Student: Which surface of the target does this nanobody cover?

Tutor: It covers a strand, a short loop and the following helix of a putative endonuclease from Hymenobacteraceae. All the structures and binding effects we discuss are computed, not measured.

Student: Here is the target: MASHNYFVYITTNPKRTTLYTGVTNDLPRRLKEHFLNSGNPASFAGKYFCYNLIYYERHTHVEHAIVREKEIKKWNRSKKEELINSFNPFWKFLNLEVEDE

And here is the starting nanobody: QVQLQESGGGLVQAGGSLRLSCAASGSTSSIKNMGWYRQAPGKQRELVAAISRDGTAHYANSVKGRFTISRDNAANTVYLQMNSLKPEDTAVYYCNVEVQRSPADPSDYWGQGTQVTVSS

The two are predicted to dock like this:
Amino acid sequence: MASHNYFVYITTNPKRTTLYTGVTNDLPRRLKEHFLNSGNPASFAGKYFCYNLIYYERHTHVEHAIVREKEIKKWNRSKKEELINSFNPFWKFLNLEVEDE
Amino acid sequence: QVQLQESGGGLVQAGGSLRLSCAASGSTSSIKNMGWYRQAPGKQRELVAAISRDGTAHYANSVKGRFTISRDNAANTVYLQMNSLKPEDTAVYYCNVEVQRSPADPSDYWGQGTQVTVSS
Repeated sequence: MASHNYFVYITTNPKRTTLYTGVTNDLPRRLKEHFLNSGNPASFAGKYFCYNLIYYERHTHVEHAIVREKEIKKWNRSKKEELINSFNPFWKFLNLEVEDE
Repeated sequence: QVQLQESGGGLVQAGGSLRLSCAASGSTSSIKNMGWYRQAPGKQRELVAAISRDGTAHYANSVKGRFTISRDNAANTVYLQMNSLKPEDTAVYYCNVEVQRSPADPSDYWGQGTQVTVSS
């Protein structure tokens, strides 16, 4: 099998009021797309300005990432916050950290 | 260091049912997602179904409505109930478990595979 480069991630708007959960095989590129699409109502992340990365996890296969994304999308806000807090307790925007890979 | 033991494969007539099991042992506390893949002769290995720790499932379109994935977290065991089997389901079925010790550190383990043969 090829690379273990599938990511489930959570982004937020600058005020940290709206959360977006996504899956991708190229996290830096996807984050640039979210930023460039800011304000575009055609997508949820664009409409709500969710371009700031606050959580990510890697998966070995795309199907495992998909099932995890579906799981997280079912959670209420409080449970998503528990996940984020365990990984990123200060809710720092992590975009630059993943771009330096 | 996760060991996987598959069981439940065999020969069955079209329209029949089989139930596959895969028990994980070893360093099991970090197991997150589990799943079943299959590979028919001359074809690429493909997803059958995957399941998260809370039971959220994802199925290949070719098996939706016929196959059900489930898991027993206390036993570290994943199951695949296969109903309404077709000759096209004939393949070696592989258990896969994904271990995630940290968000940046996933790895996976594969079973040896179990043959399912569906005769017409």

Tutor: Numbering runs sequentially along each chain, without an antibody scheme. Each candidate is made from the template, meaning the best design so far, and edits always refer to the binder.

Student: What happens with H58K/P103V?

Tutor: The modelled interaction gets much weaker. In the template, CDR2's His58 rests on target Ile66 and Val67, while CDR3's Pro103 meets target Glu57 and Phe87 and pairs backbones with target Arg58. The candidate has no reliable pose, so neither edit can be singled out.

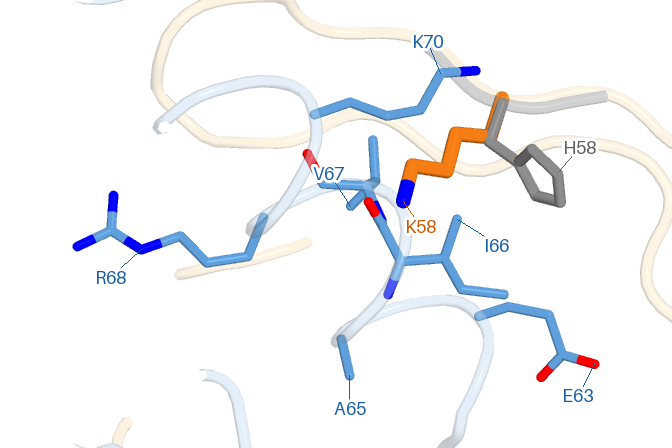
H58K is overlaid on the template's pose near target Ile66 and Val67, with the old side chain gray, the new one orange and target residues blue. The close-ups each come from a single predicted structure, whose polar contacts are dashed; the text counts only contacts that most of the models share.

Student: And N33L/E98L?

Tutor: It greatly weakens the modelled interaction, leaving the placement uncertain. CDR1's Asn33 hydrogen-bonds to the backbone of target His64, and CDR3's Glu98 to target His59 and Thr60. Leucine side chains cannot make those bonds, which probably matters on this polar patch.

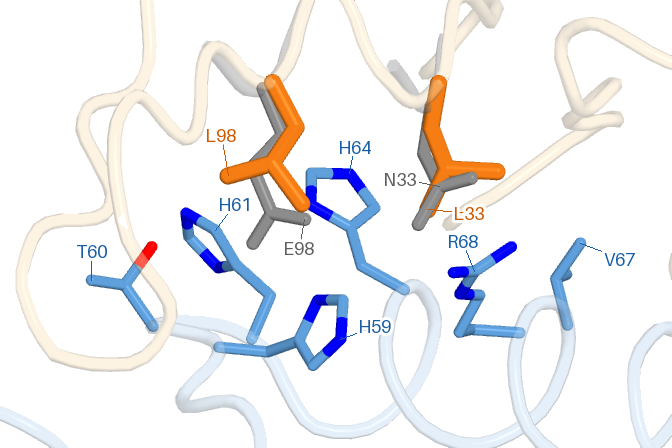
N33L/E98L is shown with target His59, Thr60 and His64.

Student: How does S52A/H58I fare?

Tutor: The modelled interaction gets stronger, and this becomes the template. In CDR2, Ala52 keeps serine's contacts with target Val67 and Glu71, while Ile58 reaches target Glu63 as well as Ile66 and Val67. Binder Tyr37 and Ala50 gain packing against the helix, and binder Asp54 gains a backbone hydrogen bond with target Glu71. Nonpolar side chains plausibly suit this hydrophobic stretch, though the edits share the credit.

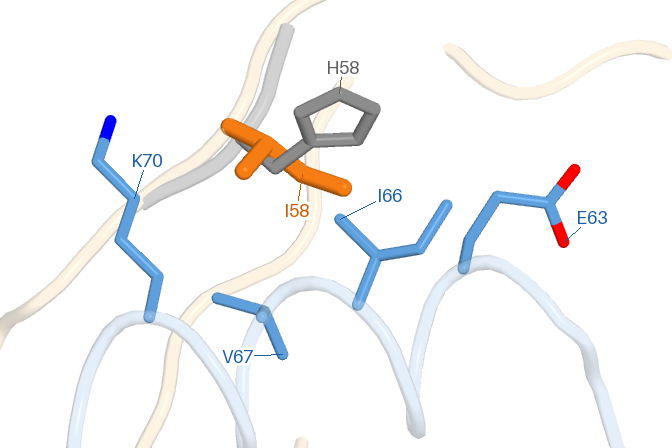
H58I appears beside target Glu63, Ile66 and Val67.

Student: What about N33D/T56V?

Tutor: A much weaker modelled interaction results. Binder Asp33 loses the bond to target His64 and puts a negative charge near target Glu71. In CDR2, Val56 lacks the hydroxyl through which threonine bonds to target Lys74, and binder Asp54 loses its salt bridge to that lysine. Repulsion and lost bonds may both contribute.

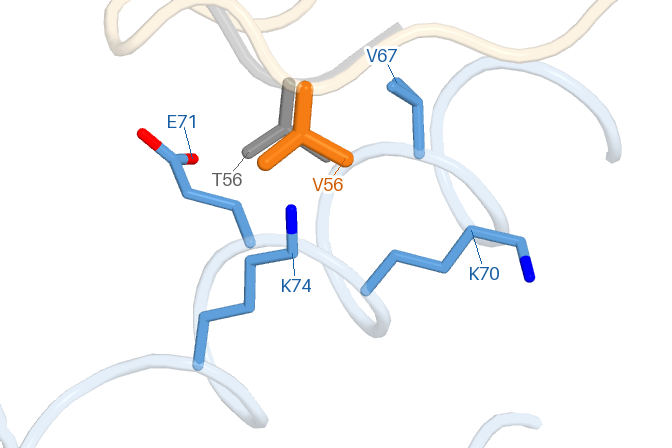
T56V is drawn with target Lys70, Glu71 and Lys74.

Student: What does D54R/P103Q do?

Tutor: It makes the modelled interaction far weaker, with no dependable pose. Arginine cannot replace the salt bridge from CDR2's Asp54 to target Lys74, and glutamine removes the rigid proline beside target Phe87. Either could be responsible.

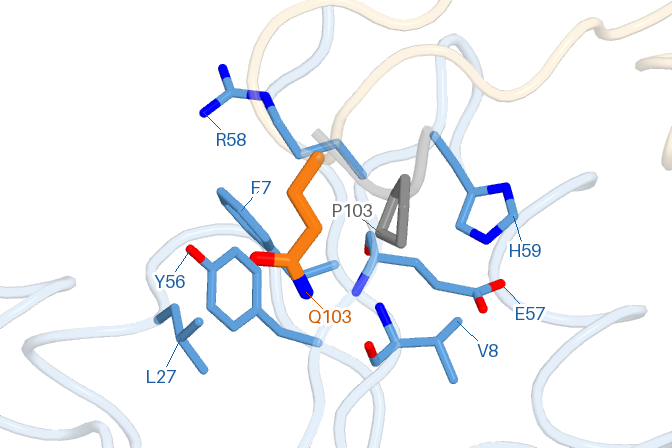
P103Q is laid onto the template's pose near target Tyr56, Glu57 and Arg58.

Student: And Q100N/S107K, both in CDR3?

Tutor: Here the modelled interaction weakens. Binder Gln100 hydrogen-bonds to the backbone of target Arg58, and asparagine, one carbon shorter, seems unable to reach. Binder position 107 only grazes target Thr60 before and after. The packing gained by binder Tyr37 and Ala50 also disappears.

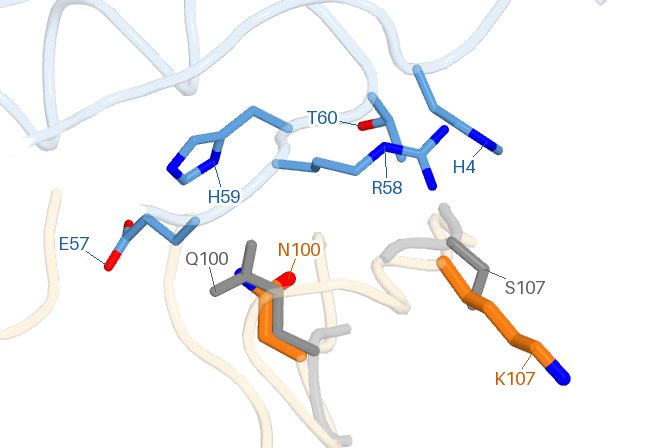
Q100N/S107K is shown with target Arg58, His59 and Thr60.

Student: How about N33S/A104L?

Tutor: This pair strengthens the modelled interaction and joins the template. Binder Ser33 still hydrogen-bonds to target His64, though it gives up contact with target Val67. In CDR3, Ala104 hardly reaches the target, whereas Leu104 lies against target Tyr56. Covering that aromatic ring is a plausible gain, but serine may contribute too.

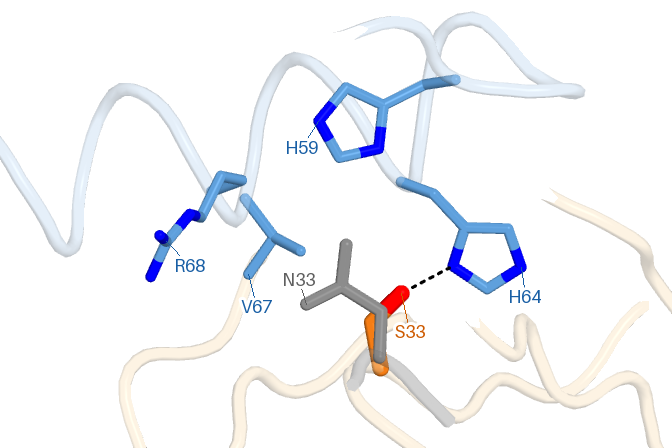
N33S appears with target His64, Val67 and Arg68.

Student: What comes of T56V/I58K?

Tutor: The modelled interaction is weaker. Binder Val56 again loses the hydrogen bond to target Lys74, along with packing against Val67 and Glu71. Binder Lys58 keeps only target Ile66, where isoleucine also meets Glu63 and Lys70. CDR2 appears to fit the helix less closely.

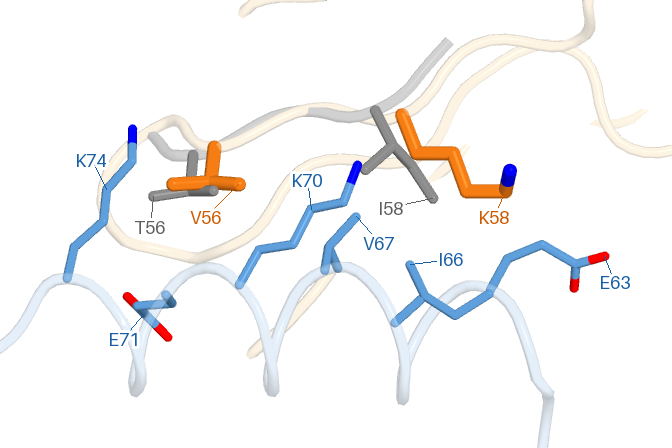
T56V/I58K is drawn beside target Ile66, Lys70 and Lys74.

Student: And A52H/E98N?

Tutor: The modelled interaction weakens sharply, and no pose is trustworthy. Histidine may be too bulky for the space binder Ala52 fills against target Val67 and Glu71. Asparagine, shorter than glutamate and neutral, may miss the bonds to target His59 and Thr60.

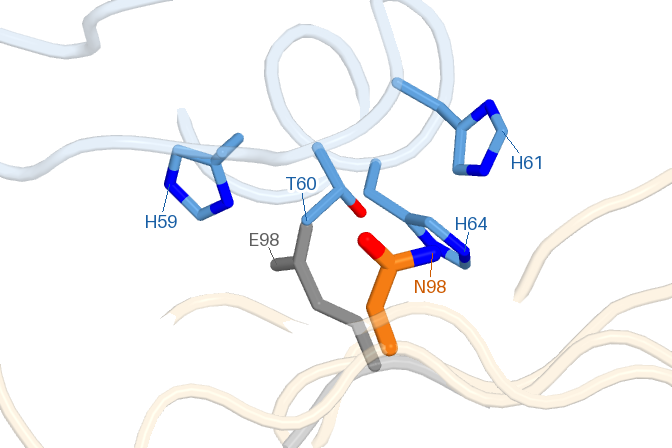
E98N is superimposed on the template's pose near target His59, Thr60 and His64.

Student: Where does S107H/D108R lead?

Tutor: To a far weaker modelled interaction. CDR3's Asp108 hydrogen-bonds to target His61 and touches Thr60, while arginine merely rests against His61. Binder His107 finds no lasting contact, and serine has little to begin with. I suspect the lost bond, though the edits are not separated.

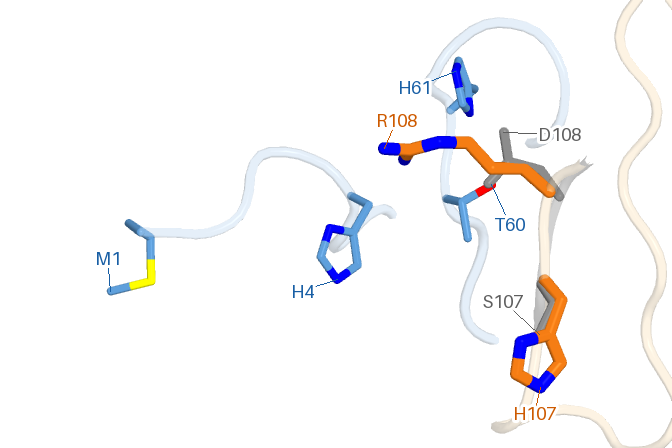
S107H/D108R is shown with target His4, Thr60 and His61.

Student: What is the result of E98Y/P103K?

Tutor: The modelled interaction becomes much weaker, without a reliable placement. The candidate removes both the carboxylate bonded to target His59 and Thr60 and the proline against target Glu57 and Phe87. The larger replacements may disturb how CDR3 follows the strand and loop.

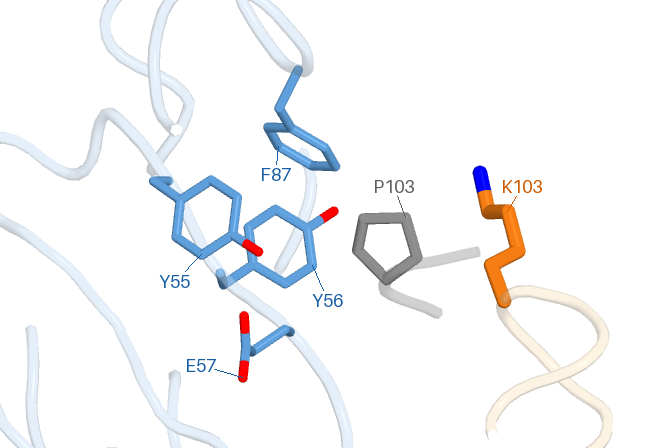
P103K is overlaid on the template's pose beside target Tyr55, Glu57 and Phe87.

Student: And T56I/I58T?

Tutor: That swap weakens the modelled interaction. Binder Ile56 touches target Lys74 but cannot hydrogen-bond to it as threonine does. Binder Thr58 meets only target Val67, in place of Glu63, Ile66 and Lys70. The hydroxyl seems more useful at binder position 56, and the hydrophobic bulk at 58.

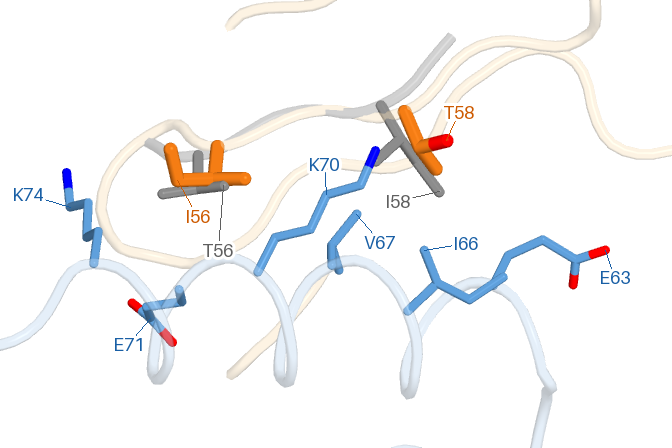
T56I/I58T appears with target Ile66, Val67 and Lys74.

Student: How does I58V/P103V compare?

Tutor: Its modelled interaction is weaker than the template's. The smaller binder Val58 keeps target Lys70 but loses Glu63 and Ile66. Binder Val103 preserves proline's contacts, including the backbone pairing, and adds target Tyr55. That points toward the trimmed isoleucine as the cost, without clearing the proline edit.

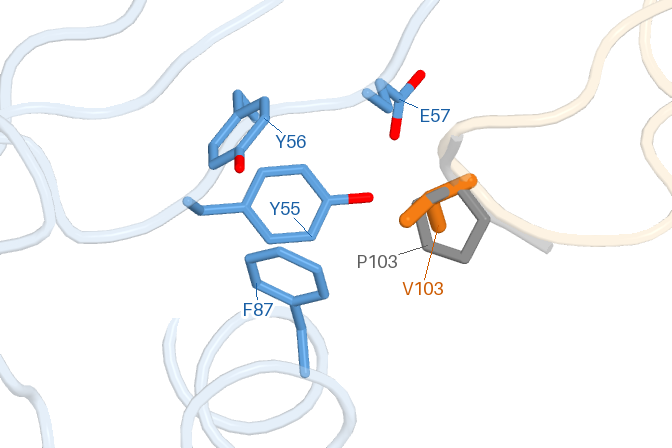
P103V is drawn with target Tyr55, Glu57 and Phe87.

Student: What about K32S/D54L?

Tutor: The modelled interaction grows stronger, and both edits enter the template. CDR1 position 32 has no stable target contact either way. Binder Leu54 gives up the salt bridge to target Lys74 but removes a negative charge beside target Glu71, which gains hydrogen bonds with binder Gly55 and Thr56. Relieving repulsion may let the loop settle, although an indirect effect of K32S remains possible.

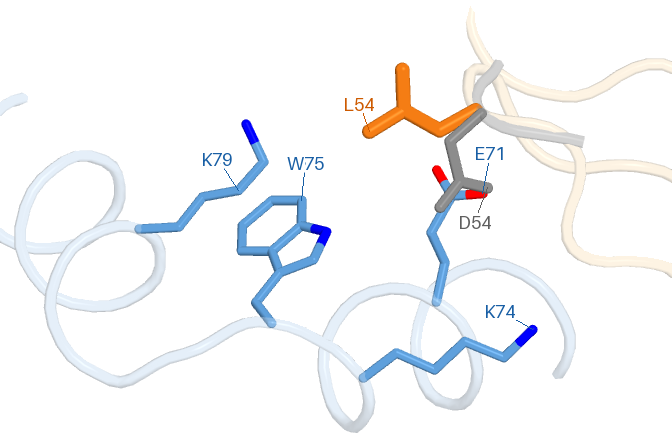
D54L is shown near target Glu71, Lys74 and Trp75.

Student: And L54I/I58L?

Tutor: A weaker modelled interaction follows. Binder Ile54 keeps leucine's contacts with target Glu71, but binder Leu58 loses target Lys70. Binder Gly55 and Thr56 lose their backbone bonds to Glu71, and Thr56 its bond to target Lys74. Since these side chains are isomers, branching appears to matter beyond hydrophobicity.

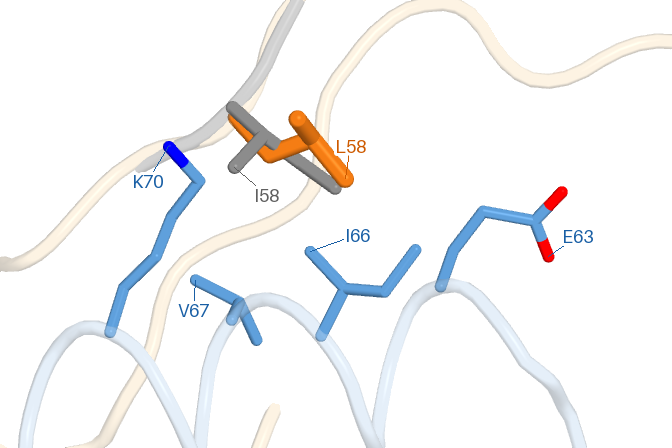
I58L appears beside target Ile66, Val67 and Lys70.

Student: What does I51A/I58S give?

Tutor: It leaves the modelled interaction weaker. CDR2 position 51 only brushes target Val67 in either form. Binder Ser58 scarcely reaches the helix that isoleucine covers, and binder Thr56 loses target Val67. Lost packing is a likely cause, though Ala51 could also alter the loop's support.

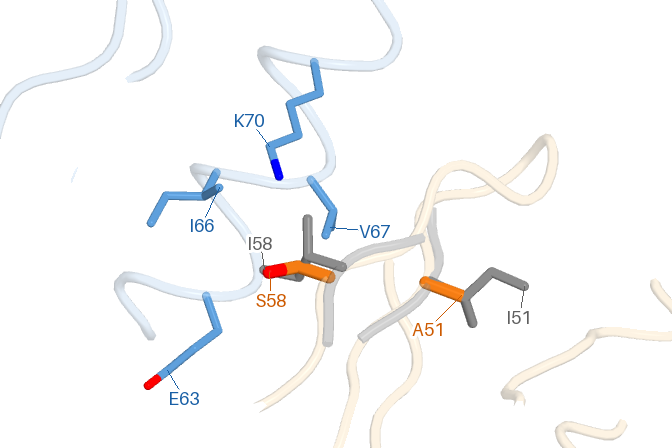
I51A/I58S is drawn with target Ile66, Val67 and Lys70.

Student: And A57F/E98K?

Tutor: The modelled interaction gets far weaker, with no convincing pose. CDR2's Ala57, only lightly touching target Val67, becomes bulky, while binder Lys98 reverses the charge facing target His59 and Thr60. Losing glutamate's bonds would fit every candidate edited there, but each also carries a second edit.

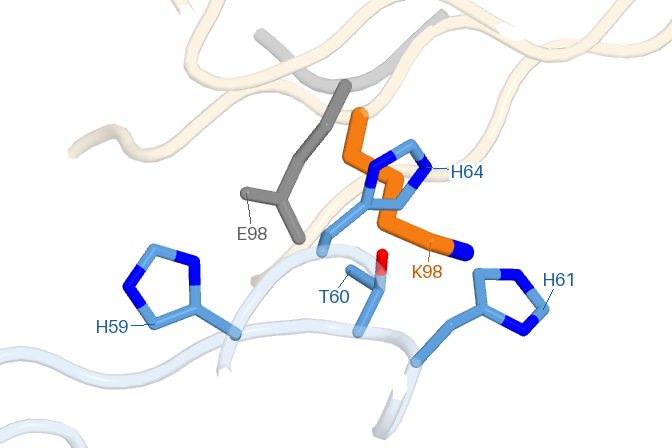
E98K is laid onto the template's pose near target His59, Thr60 and His64.

Student: Which design is best overall?

Tutor: The template carrying K32S/N33S/S52A/D54L/H58I/A104L, whose modelled interaction is much stronger than the starting design's. Its sequence is: QVQLQESGGGLVQAGGSLRLSCAASGSTSSISSMGWYRQAPGKQRELVAAIARLGTAIYANSVKGRFTISRDNAANTVYLQMNSLKPEDTAVYYCNVEVQRSPLDPSDYWGQGTQVTVSS

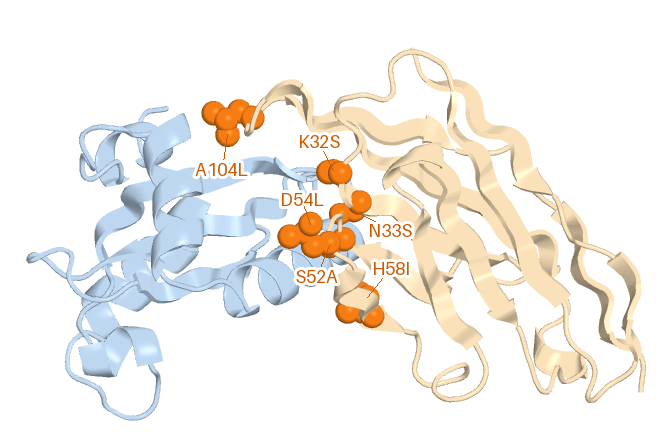
The whole final complex shows the target in pale blue and the binder in pale orange, with side chains that differ from the start as orange spheres.

Student: So what does this target want from a binder?

Tutor: Along the helix, the predictions favor a closely fitted CDR2. Binder Ile58 covers target Glu63, Ile66, Val67 and Lys70, with a small Ala52 nearby. An uncharged binder Leu54 sits beside target Glu71, and binder Thr56 supplies a hydroxyl for target Glu71 and Lys74. Framework Tyr37 and Leu47, never edited, meet target Glu63.

Around the target's histidines, they favor polar partners: binder Glu98 for His59 and Thr60, binder Asp108 for His61, and the neutral binder Ser33 and Asn96 at His64. Along the strand, they favor binder Gln100 and Pro103 bonding to the backbone of target Arg58, with hydrophobic binder Leu104 against target Tyr56 and Phe87.

Because the edits come in pairs, these individual preferences are inferences. With that caution, the predictions favor avoiding acidic side chains near target Glu71, nonpolar replacements for binder Thr56, any shrinking or reshaping of binder Ile58, and loss of the carboxylates at binder positions 98 and 108.